# Side-chain swaps in a minibinder against a TlpA family reductase

The target was a TlpA family protein disulfide reductase from Bacillales.

Target sequence: MTACGSNTNDKTSKYGFEKTDIQGETIGLSEEKPTLIYFMAAWCPTCVGGEKVFAELHKQYGDKVQLITVDIDPSVDTKEQLKKFQQKYGGNWPHVIDENQEMAKKFQVKQLEEVSLINLKGEQVFRGVNPSLEELQEALANEGVTR

Starting binder sequence: DNEDSDEYYAIFARDENGEIYMVAIYDKDGDLLAYYEMEPGELLTDKEAKKLAKEYFKEIGVKKYVFRSFRLN

Computed backbone of the complex, before any changes:
Amino acid sequence: MTACGSNTNDKTSKYGFEKTDIQGETIGLSEEKPTLIYFMAAWCPTCVGGEKVFAELHKQYGDKVQLITVDIDPSVDTKEQLKKFQQKYGGNWPHVIDENQEMAKKFQVKQLEEVSLINLKGEQVFRGVNPSLEELQEALANEGVTR
Amino acid sequence: DNEDSDEYYAIFARDENGEIYMVAIYDKDGDLLAYYEMEPGELLTDKEAKKLAKEYFKEIGVKKYVFRSFRLN
């Protein structure tokens, strides 16, 4: 079967993307697990909380979910500033500078602190601004992912 | 500190309509001094956000500063 949905991470698919993270690794949607994406800026003081929520999800879920933190203000934030943010508040998951705000546009992000959950079918099944740990745990459970 | 800012500054985070939901204020080294997060329905205009930042800078004795914006397409 060669339908256009055979690779949900195809750049022409609604939420598919290919980016190089700040460590030099190529990343995109996973074919094996859902993806949670956090849209933020390293300069953004209110964005610290969401990064810490992702750190707790990382601890609880491990490799059952792919986490990605995306810095949507490259005019202010450098790779080095995002790396410092990651080291101080986050953990060992991909962090990306969204050059030209390409991901923000594709995911229709309207403000900082948005989180999106994309399932294995490439569908956005959750979207929220500054969601709580409990809200994200519930969203993952609705997709059959448990601690 | 490796920040190369010559001036104090404020960043205005704007929604799709250009209204401001956050004002964040920094010193010349890029260290955060204060921030103001607006409640839904209480977003600021340009004039209101500039007034807020100017009053903060006046209170701390800073006369030289710039404004920056963050906005998504």

All structures and binding outcomes here were predicted computationally, and none was measured in an experiment.

## Trial 1: A13M

Ala13, on the binder's first strand, only grazed the target's Trp43 and Leu112. In simulations of the complex, the A13M variant was predicted to bind far less favorably than the incumbent, the starting design.

The methionine settled against both target residues, but binder Glu16 lost its packing and salt bridge with target Lys110, and binder Tyr21 stopped resting on target Gln111. The longer side chain probably needed more room than the site offered, gaining local contact at its neighbors' expense.

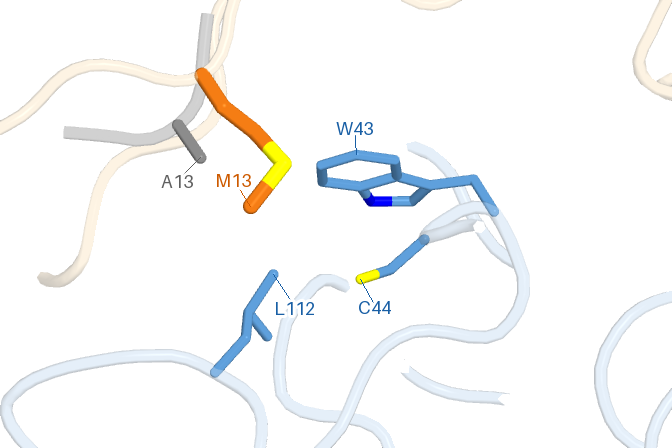
The A13M site beside target Trp43, Cys44 and Leu112, with the old side chain in gray, the new one in orange and target residues in blue. Only one of the repeated predictions is pictured each time, with dashes for its possible hydrogen bonds; only those that persist from model to model count as bonds in the text.

## Trial 2: A24I, E37Y and F70N

Binder Ala24, on the second strand, lay against target Trp43 and Pro45. Glu37, on the third, touched target Thr46, while Phe70, on the fourth, met target Trp43, Ile72, Asp73 and Leu112. Together, the swaps were predicted to weaken binding greatly.

The variant could not be placed reliably on the target. Replacing a broad aromatic ring with a small polar amide may have emptied a largely hydrophobic site, and isoleucine may have crowded Trp43, but the effects could not be separated.

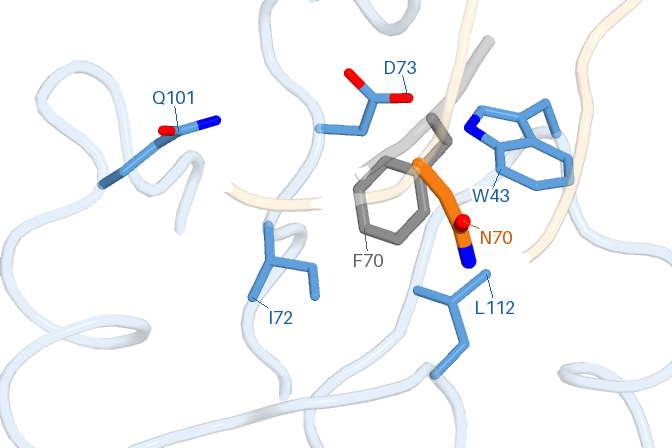
The F70N site with target Trp43, Ile72, Asp73, Gln101 and Leu112.

## Trial 3: N2K

Asn2, in the binder's N-terminal loop, had no lasting contact with the target. For the N2K variant, the modelled interface bound about as well as before.

Lysine found no steady partner either, which probably explained why the added charge mattered so little. The starting design remained the incumbent.

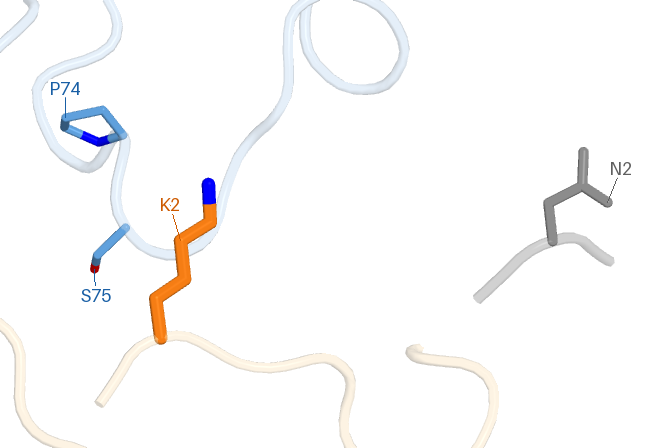
N2K near target Pro74 and Ser75, with the old binder laid onto the new pose.

## Trial 4: Y21H, L32E and R71A

Binder Tyr21, on the second strand, rested on target Gln111 and hydrogen-bonded to the backbone of Leu112. In the binder's loops, Leu32 touched target Pro45 and Arg71 brushed target Gln101. Predicted binding after these swaps was much weaker.

His21 kept neither of the tyrosine's contacts, and the salt bridge from binder Glu16 to target Lys110 disappeared. Glu32 and Ala71 touched the same partners as their predecessors. Histidine's shorter reach was a plausible cause, although a carboxylate against a nonpolar proline ring could also have been costly.

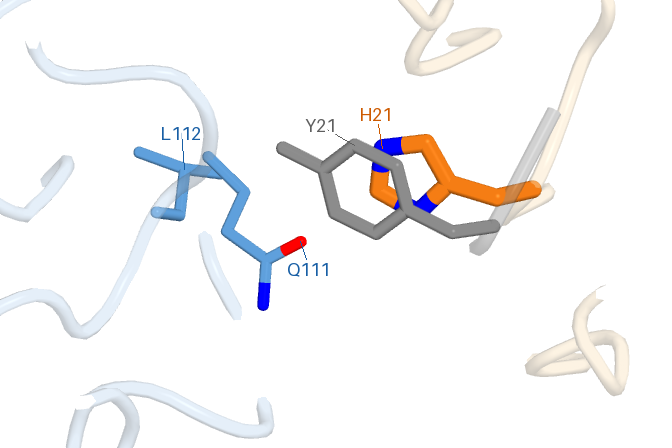
The Y21H site with target Gln111 and Leu112.

## Trial 5: E37K

Binder Glu37 lay against target Thr46, close to the like charge of target Glu113. The E37K variant seemed, in the model, to bind about as strongly as the incumbent.

Lysine preserved the Thr46 contact and formed a salt bridge with Glu113. Water competes for charged groups and screens their attraction, which may have been why an apparently ideal pairing brought no clear gain. The swap was not kept.

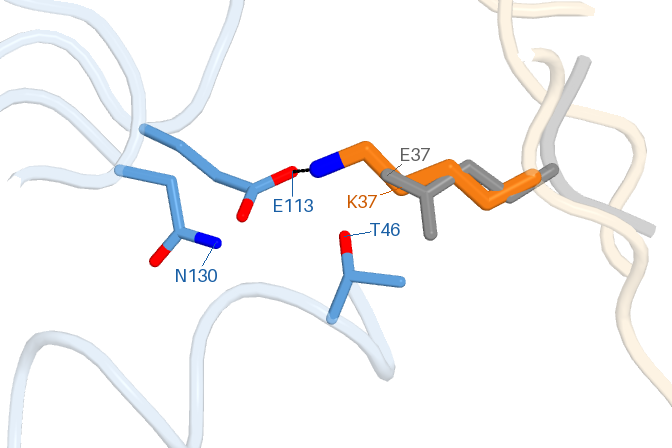
The E37K site with target Thr46, Glu113 and Asn130.

## Trial 6: M22V and R71Q

Binder Met22, on the second strand, spread across target Trp43, Pro45 and Thr46, whereas Arg71 made only glancing contact with target Gln101. From simulations, the double variant was expected to bind far less favorably than the incumbent.

Val22 had no steady hold on the target, and binder Ala24 lost touch with Pro45. Gln71 gained a hydrogen bond to Gln101 through its backbone. The likelier culprit was valine, which is hydrophobic but short and branched, and apparently could not span the surface that methionine had covered.

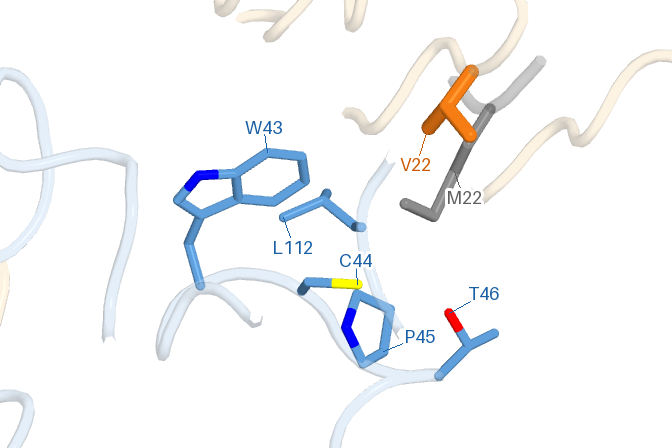
The M22V site with target Trp43, Cys44, Pro45, Thr46 and Leu112.

## Trial 7: Y26F

Binder Tyr26, on the second strand, hydrogen-bonded to the backbone of target Trp43. Y26F, which removed only the hydroxyl group, was predicted to strengthen binding.

The phenylalanine ring lay against Trp43 in place of the hydrogen bond. A hydroxyl must shed water to bond at an interface, so its net contribution can be small, and nonpolar contact with the tryptophan was probably worth more. This variant became the incumbent.

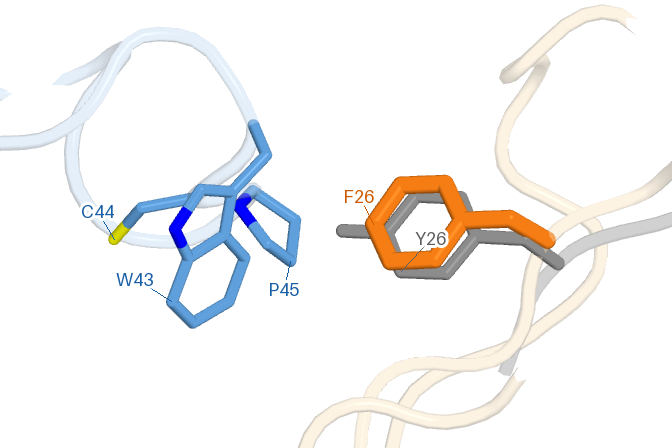
The Y26F site with target Trp43, Cys44 and Pro45.

## Trial 8: D4N and T45S

Binder Asp4 and Thr45 both sat in loops, and neither engaged the target consistently. For the variant carrying both swaps, the computed interface bound essentially no differently.

The replacements also lacked steady contacts. Conservative changes away from the interface presumably had little to act on, and the Y26F design stayed in place.

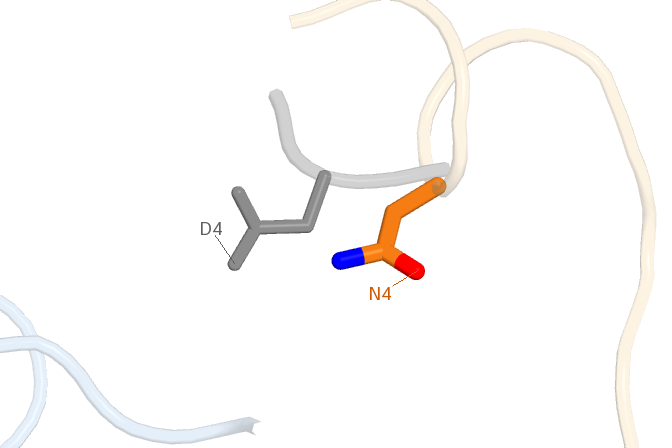
D4N, with the old binder laid onto the new pose and no target residue close enough to be drawn.

## Trial 9: I11W, Y21V and R68M

Binder Ile11, on the first strand, nestled against target Trp43 and Val76. Tyr21 still held target Gln111 and Leu112, and Arg68, on the fourth strand, skimmed Val76. Binding after the three swaps was predicted to be far weaker.

No dependable bound arrangement emerged. Tryptophan may have been too bulky beside Trp43, and valine could not offer the side-chain hydrogen bond that tyrosine had. Either might have undermined the complex, but neither was tested alone.

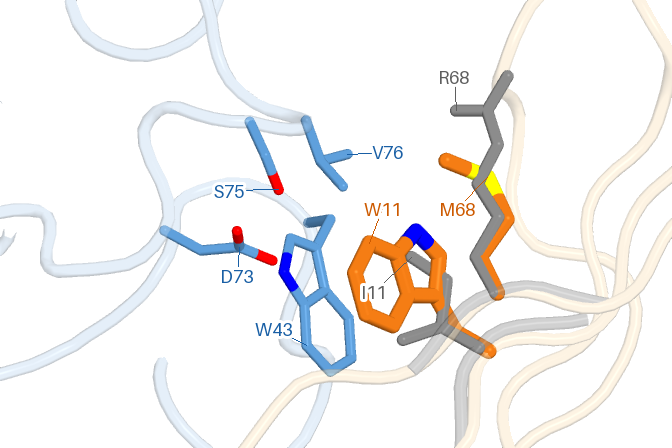
I11W and R68M near target Trp43, Asp73, Ser75 and Val76, with the variant laid onto the earlier design's pose.

## Trial 10: D1L, A13E and F26W

Binder Asp1 had no steady target partner, Ala13 lightly touched target Trp43, and Phe26 lay against that same tryptophan. The triple variant appeared, by prediction, to bind much less strongly than the incumbent.

Its position on the target was too uncertain to assign contacts. Glutamate would have brought both bulk and charge to a nonpolar site, consistent with the crowding inferred for A13M. The larger ring at position 26 could also have contributed.

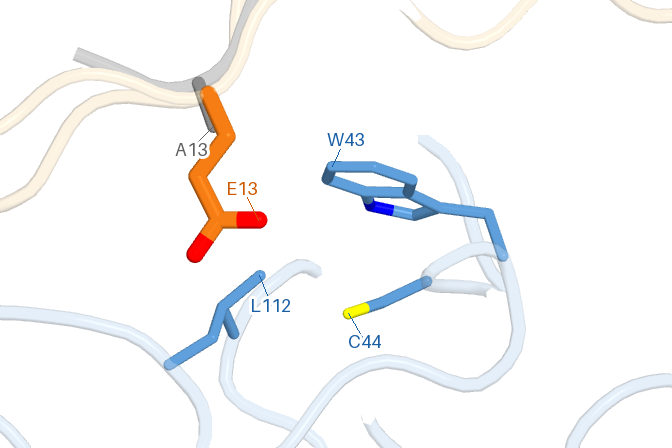
The A13E site with target Trp43, Cys44 and Leu112.

## Trial 11: D1S and E3L

Asp1 and Glu3, acidic residues at the binder's N-terminus, made no persistent contact with the target. In simulations, the variant with both swaps was predicted to bind more favorably than the incumbent.

Ser1 hydrogen-bonded to the backbone of target Val76 and, through its own backbone, to target Gln81. Leu3 leaned on Val76. Between them, the unchanged Asn2 now touched Val76, paired with it backbone to backbone, and hydrogen-bonded to the backbone of target Pro74.

Leucine probably supplied a hydrophobic foothold, while shedding negative charge may have eased the approach to a loop containing target Asp73 and Asp77. Both swaps were carried forward.

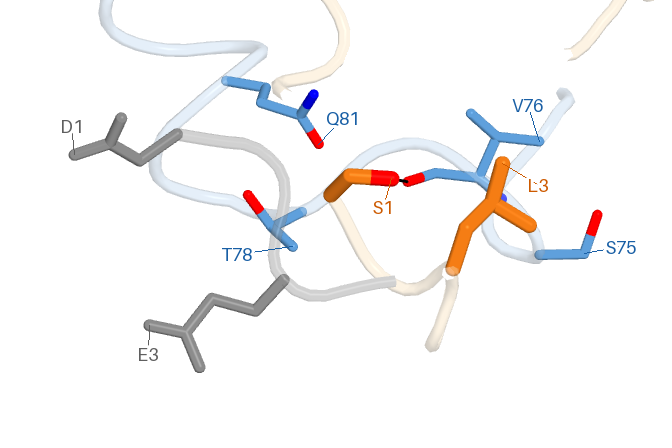
D1S and E3L near target Ser75, Val76, Thr78 and Gln81, with the old binder laid onto the new pose.

## Trial 12: N2K, L43Y and F67Q

Binder Asn2 now lay along target Val76 and hydrogen-bonded to the backbones of Pro74, Val76 and Asp77. Binder Leu43, in a loop, and Phe67, on the fourth strand, had no regular target contact. The swaps together strengthened predicted binding, and all three entered the incumbent.

Lys2 kept the bonds to Pro74 and Val76 and stretched across target Ser75, Val76 and Thr78. Binder Glu16 gained a backbone pairing with target Lys110, though Ser1 lost its bond to Val76 and Ile11 its contact there.

N2K had made little difference in trial 3, so lysine may have become useful only once the terminus was docked. Tyr43 and Gln67 stayed clear of the target, but indirect effects from them could not be excluded.

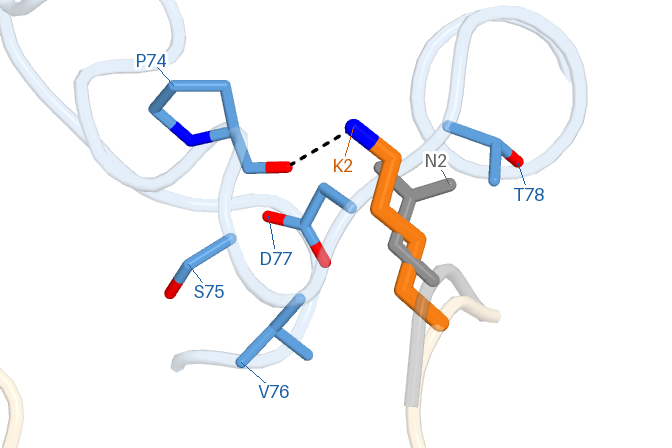
The N2K site with target Pro74, Ser75, Val76, Asp77 and Thr78.

## Trial 13: K2N and L3S

Binder Lys2 ran along the target loop from Pro74 to Thr78, and Leu3 rested on Val76. For this double variant, the modelled interface bound worse.

Neither new residue held the target. Binder Arg68 also lost a hydrogen bond to target Ser75, although Ile11 regained Val76. Because asparagine had engaged this loop when leucine was beside it, the result suggested that Leu3 helped to anchor the terminus.

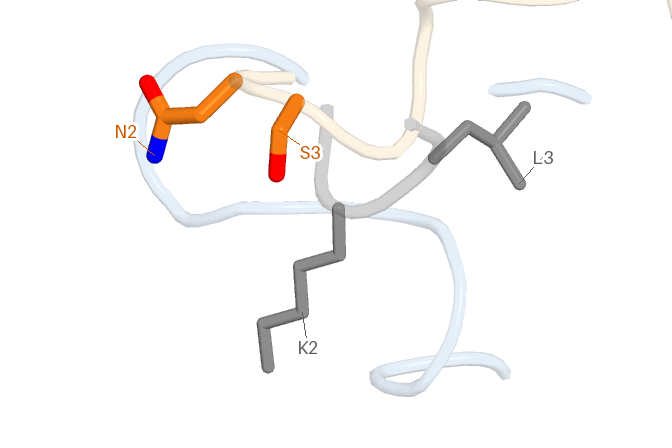
K2N and L3S, with the old binder laid onto the new pose and no target residue near enough to be drawn.

## Trial 14: E16R and R71L

Binder Glu16, in the loop after the first strand, lay against target Lys110 and paired with its backbone. Arg71 used its own backbone to hydrogen-bond to target Gln101. Computed binding after both swaps was about the same.

Arg16 retained the Lys110 contacts and added a bond to the backbone of target Val109, while Leu71 kept the Gln101 bond. Both positions seemed to work largely through main-chain atoms, which would explain their tolerance of such different side chains. The incumbent was retained.

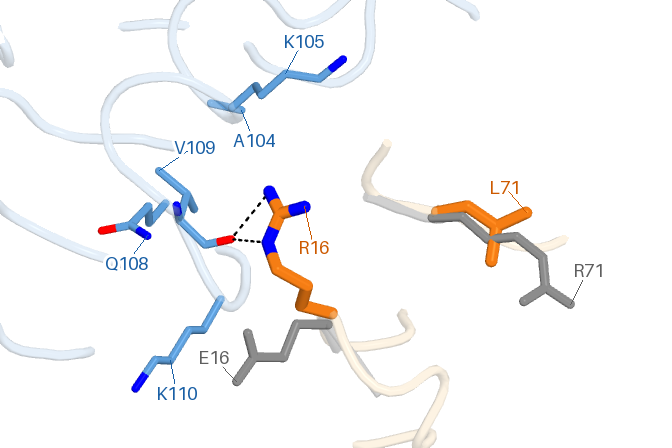
E16R and R71L with target Ala104, Lys105, Gln108, Val109 and Lys110.

## Trial 15: K2W and R71F

Binder Lys2 touched target Ser75, Val76 and Thr78 and hydrogen-bonded to the backbones of Pro74 and Val76. Arg71 still bonded to target Gln101. With aromatic residues at both positions, the variant was predicted to bind less strongly than the incumbent.

Trp2 kept only its packing against Val76, whereas Phe71 preserved the backbone bond to Gln101. The loss therefore more likely arose at position 2, where a rigid indole apparently could not follow the target loop as lysine had.

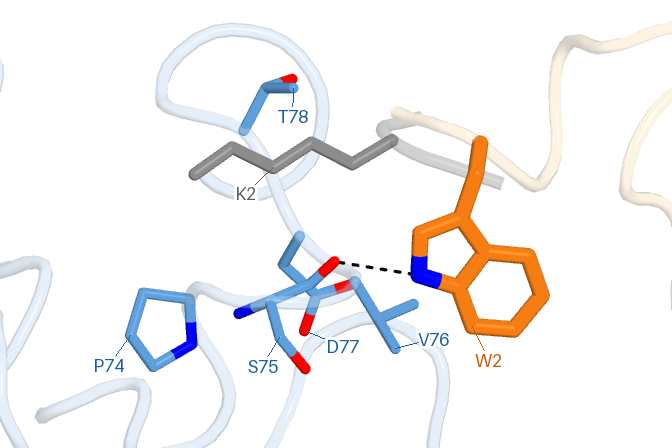
The K2W site with target Pro74, Ser75, Val76, Asp77 and Thr78.

## Trial 16: L72K

Leu72, in the binder's C-terminal loop, was tucked against target Val109 and Lys110. Simulations predicted that the L72K variant would bind far less favorably than the incumbent.

The lysine made no stable contact. Binder Tyr21 lost its hold on target Gln111 and Leu112, and Glu16 traded its backbone pairing with Lys110 for a bond to Gln111. A positive charge probably suited neither the nonpolar valine nor the neighboring lysine, and losing the leucine seemed to loosen this whole edge of the interface.

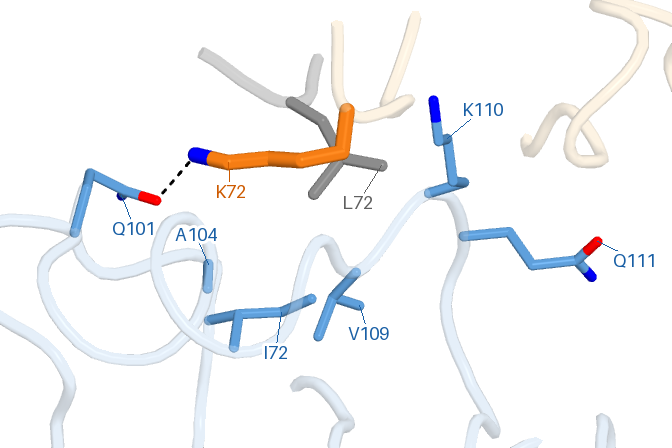
The binder's L72K site with target Ile72, Gln101, Ala104, Val109, Lys110 and Gln111.

## What the target favored

The best design was the incumbent from trial 12, carrying D1S, N2K, E3L, Y26F, L43Y and F67Q. It was predicted to bind far better than the starting design, with a confidently modelled interface.

Final binder sequence: SKLDSDEYYAIFARDENGEIYMVAIFDKDGDLLAYYEMEPGEYLTDKEAKKLAKEYFKEIGVKKYVQRSFRLN

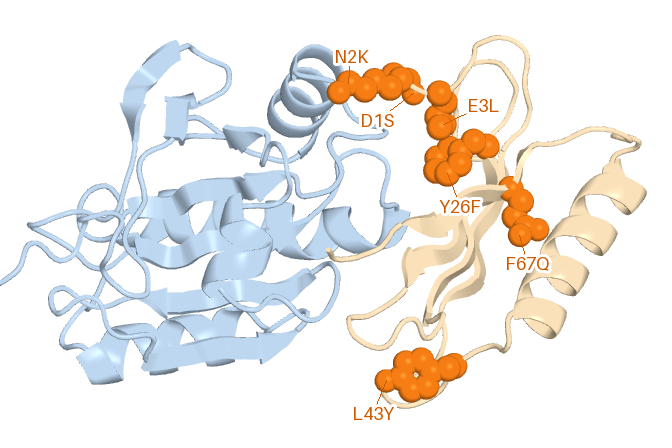
The whole final complex, with the target in pale blue, the binder in pale orange and the side chains that differ from the start as orange spheres.

The predictions favored a closely fitted nonpolar surface around target Trp43 and Pro45, built from binder Ile11, Met22, Ala24, Phe26 and Phe70, with Leu32 and Tyr35 also covering the proline. Phenylalanine was preferred to tyrosine at position 26, and a small residue suited position 13. Evidence for a long side chain at 22 and an aromatic one at 70 came only from combined swaps.

On one flank, the target stretch from Val109 to Leu112 appeared to want hydrophobic leucine at binder position 72 and tyrosine's reach and hydrogen bond at 21. On another, the loop around target Val76 favored an N-terminus without acidic residues at positions 1 and 3, with flexible lysine at 2 and leucine at 3. Binder positions 16, 37 and 71 tolerated changes of charge without a clear gain.

The predictions argued against adding bulk at position 13 or charge at position 72 and, less directly, against shortening the side chains at 3, 21, 22 and 70 or placing tryptophan at 2, 11 or 26.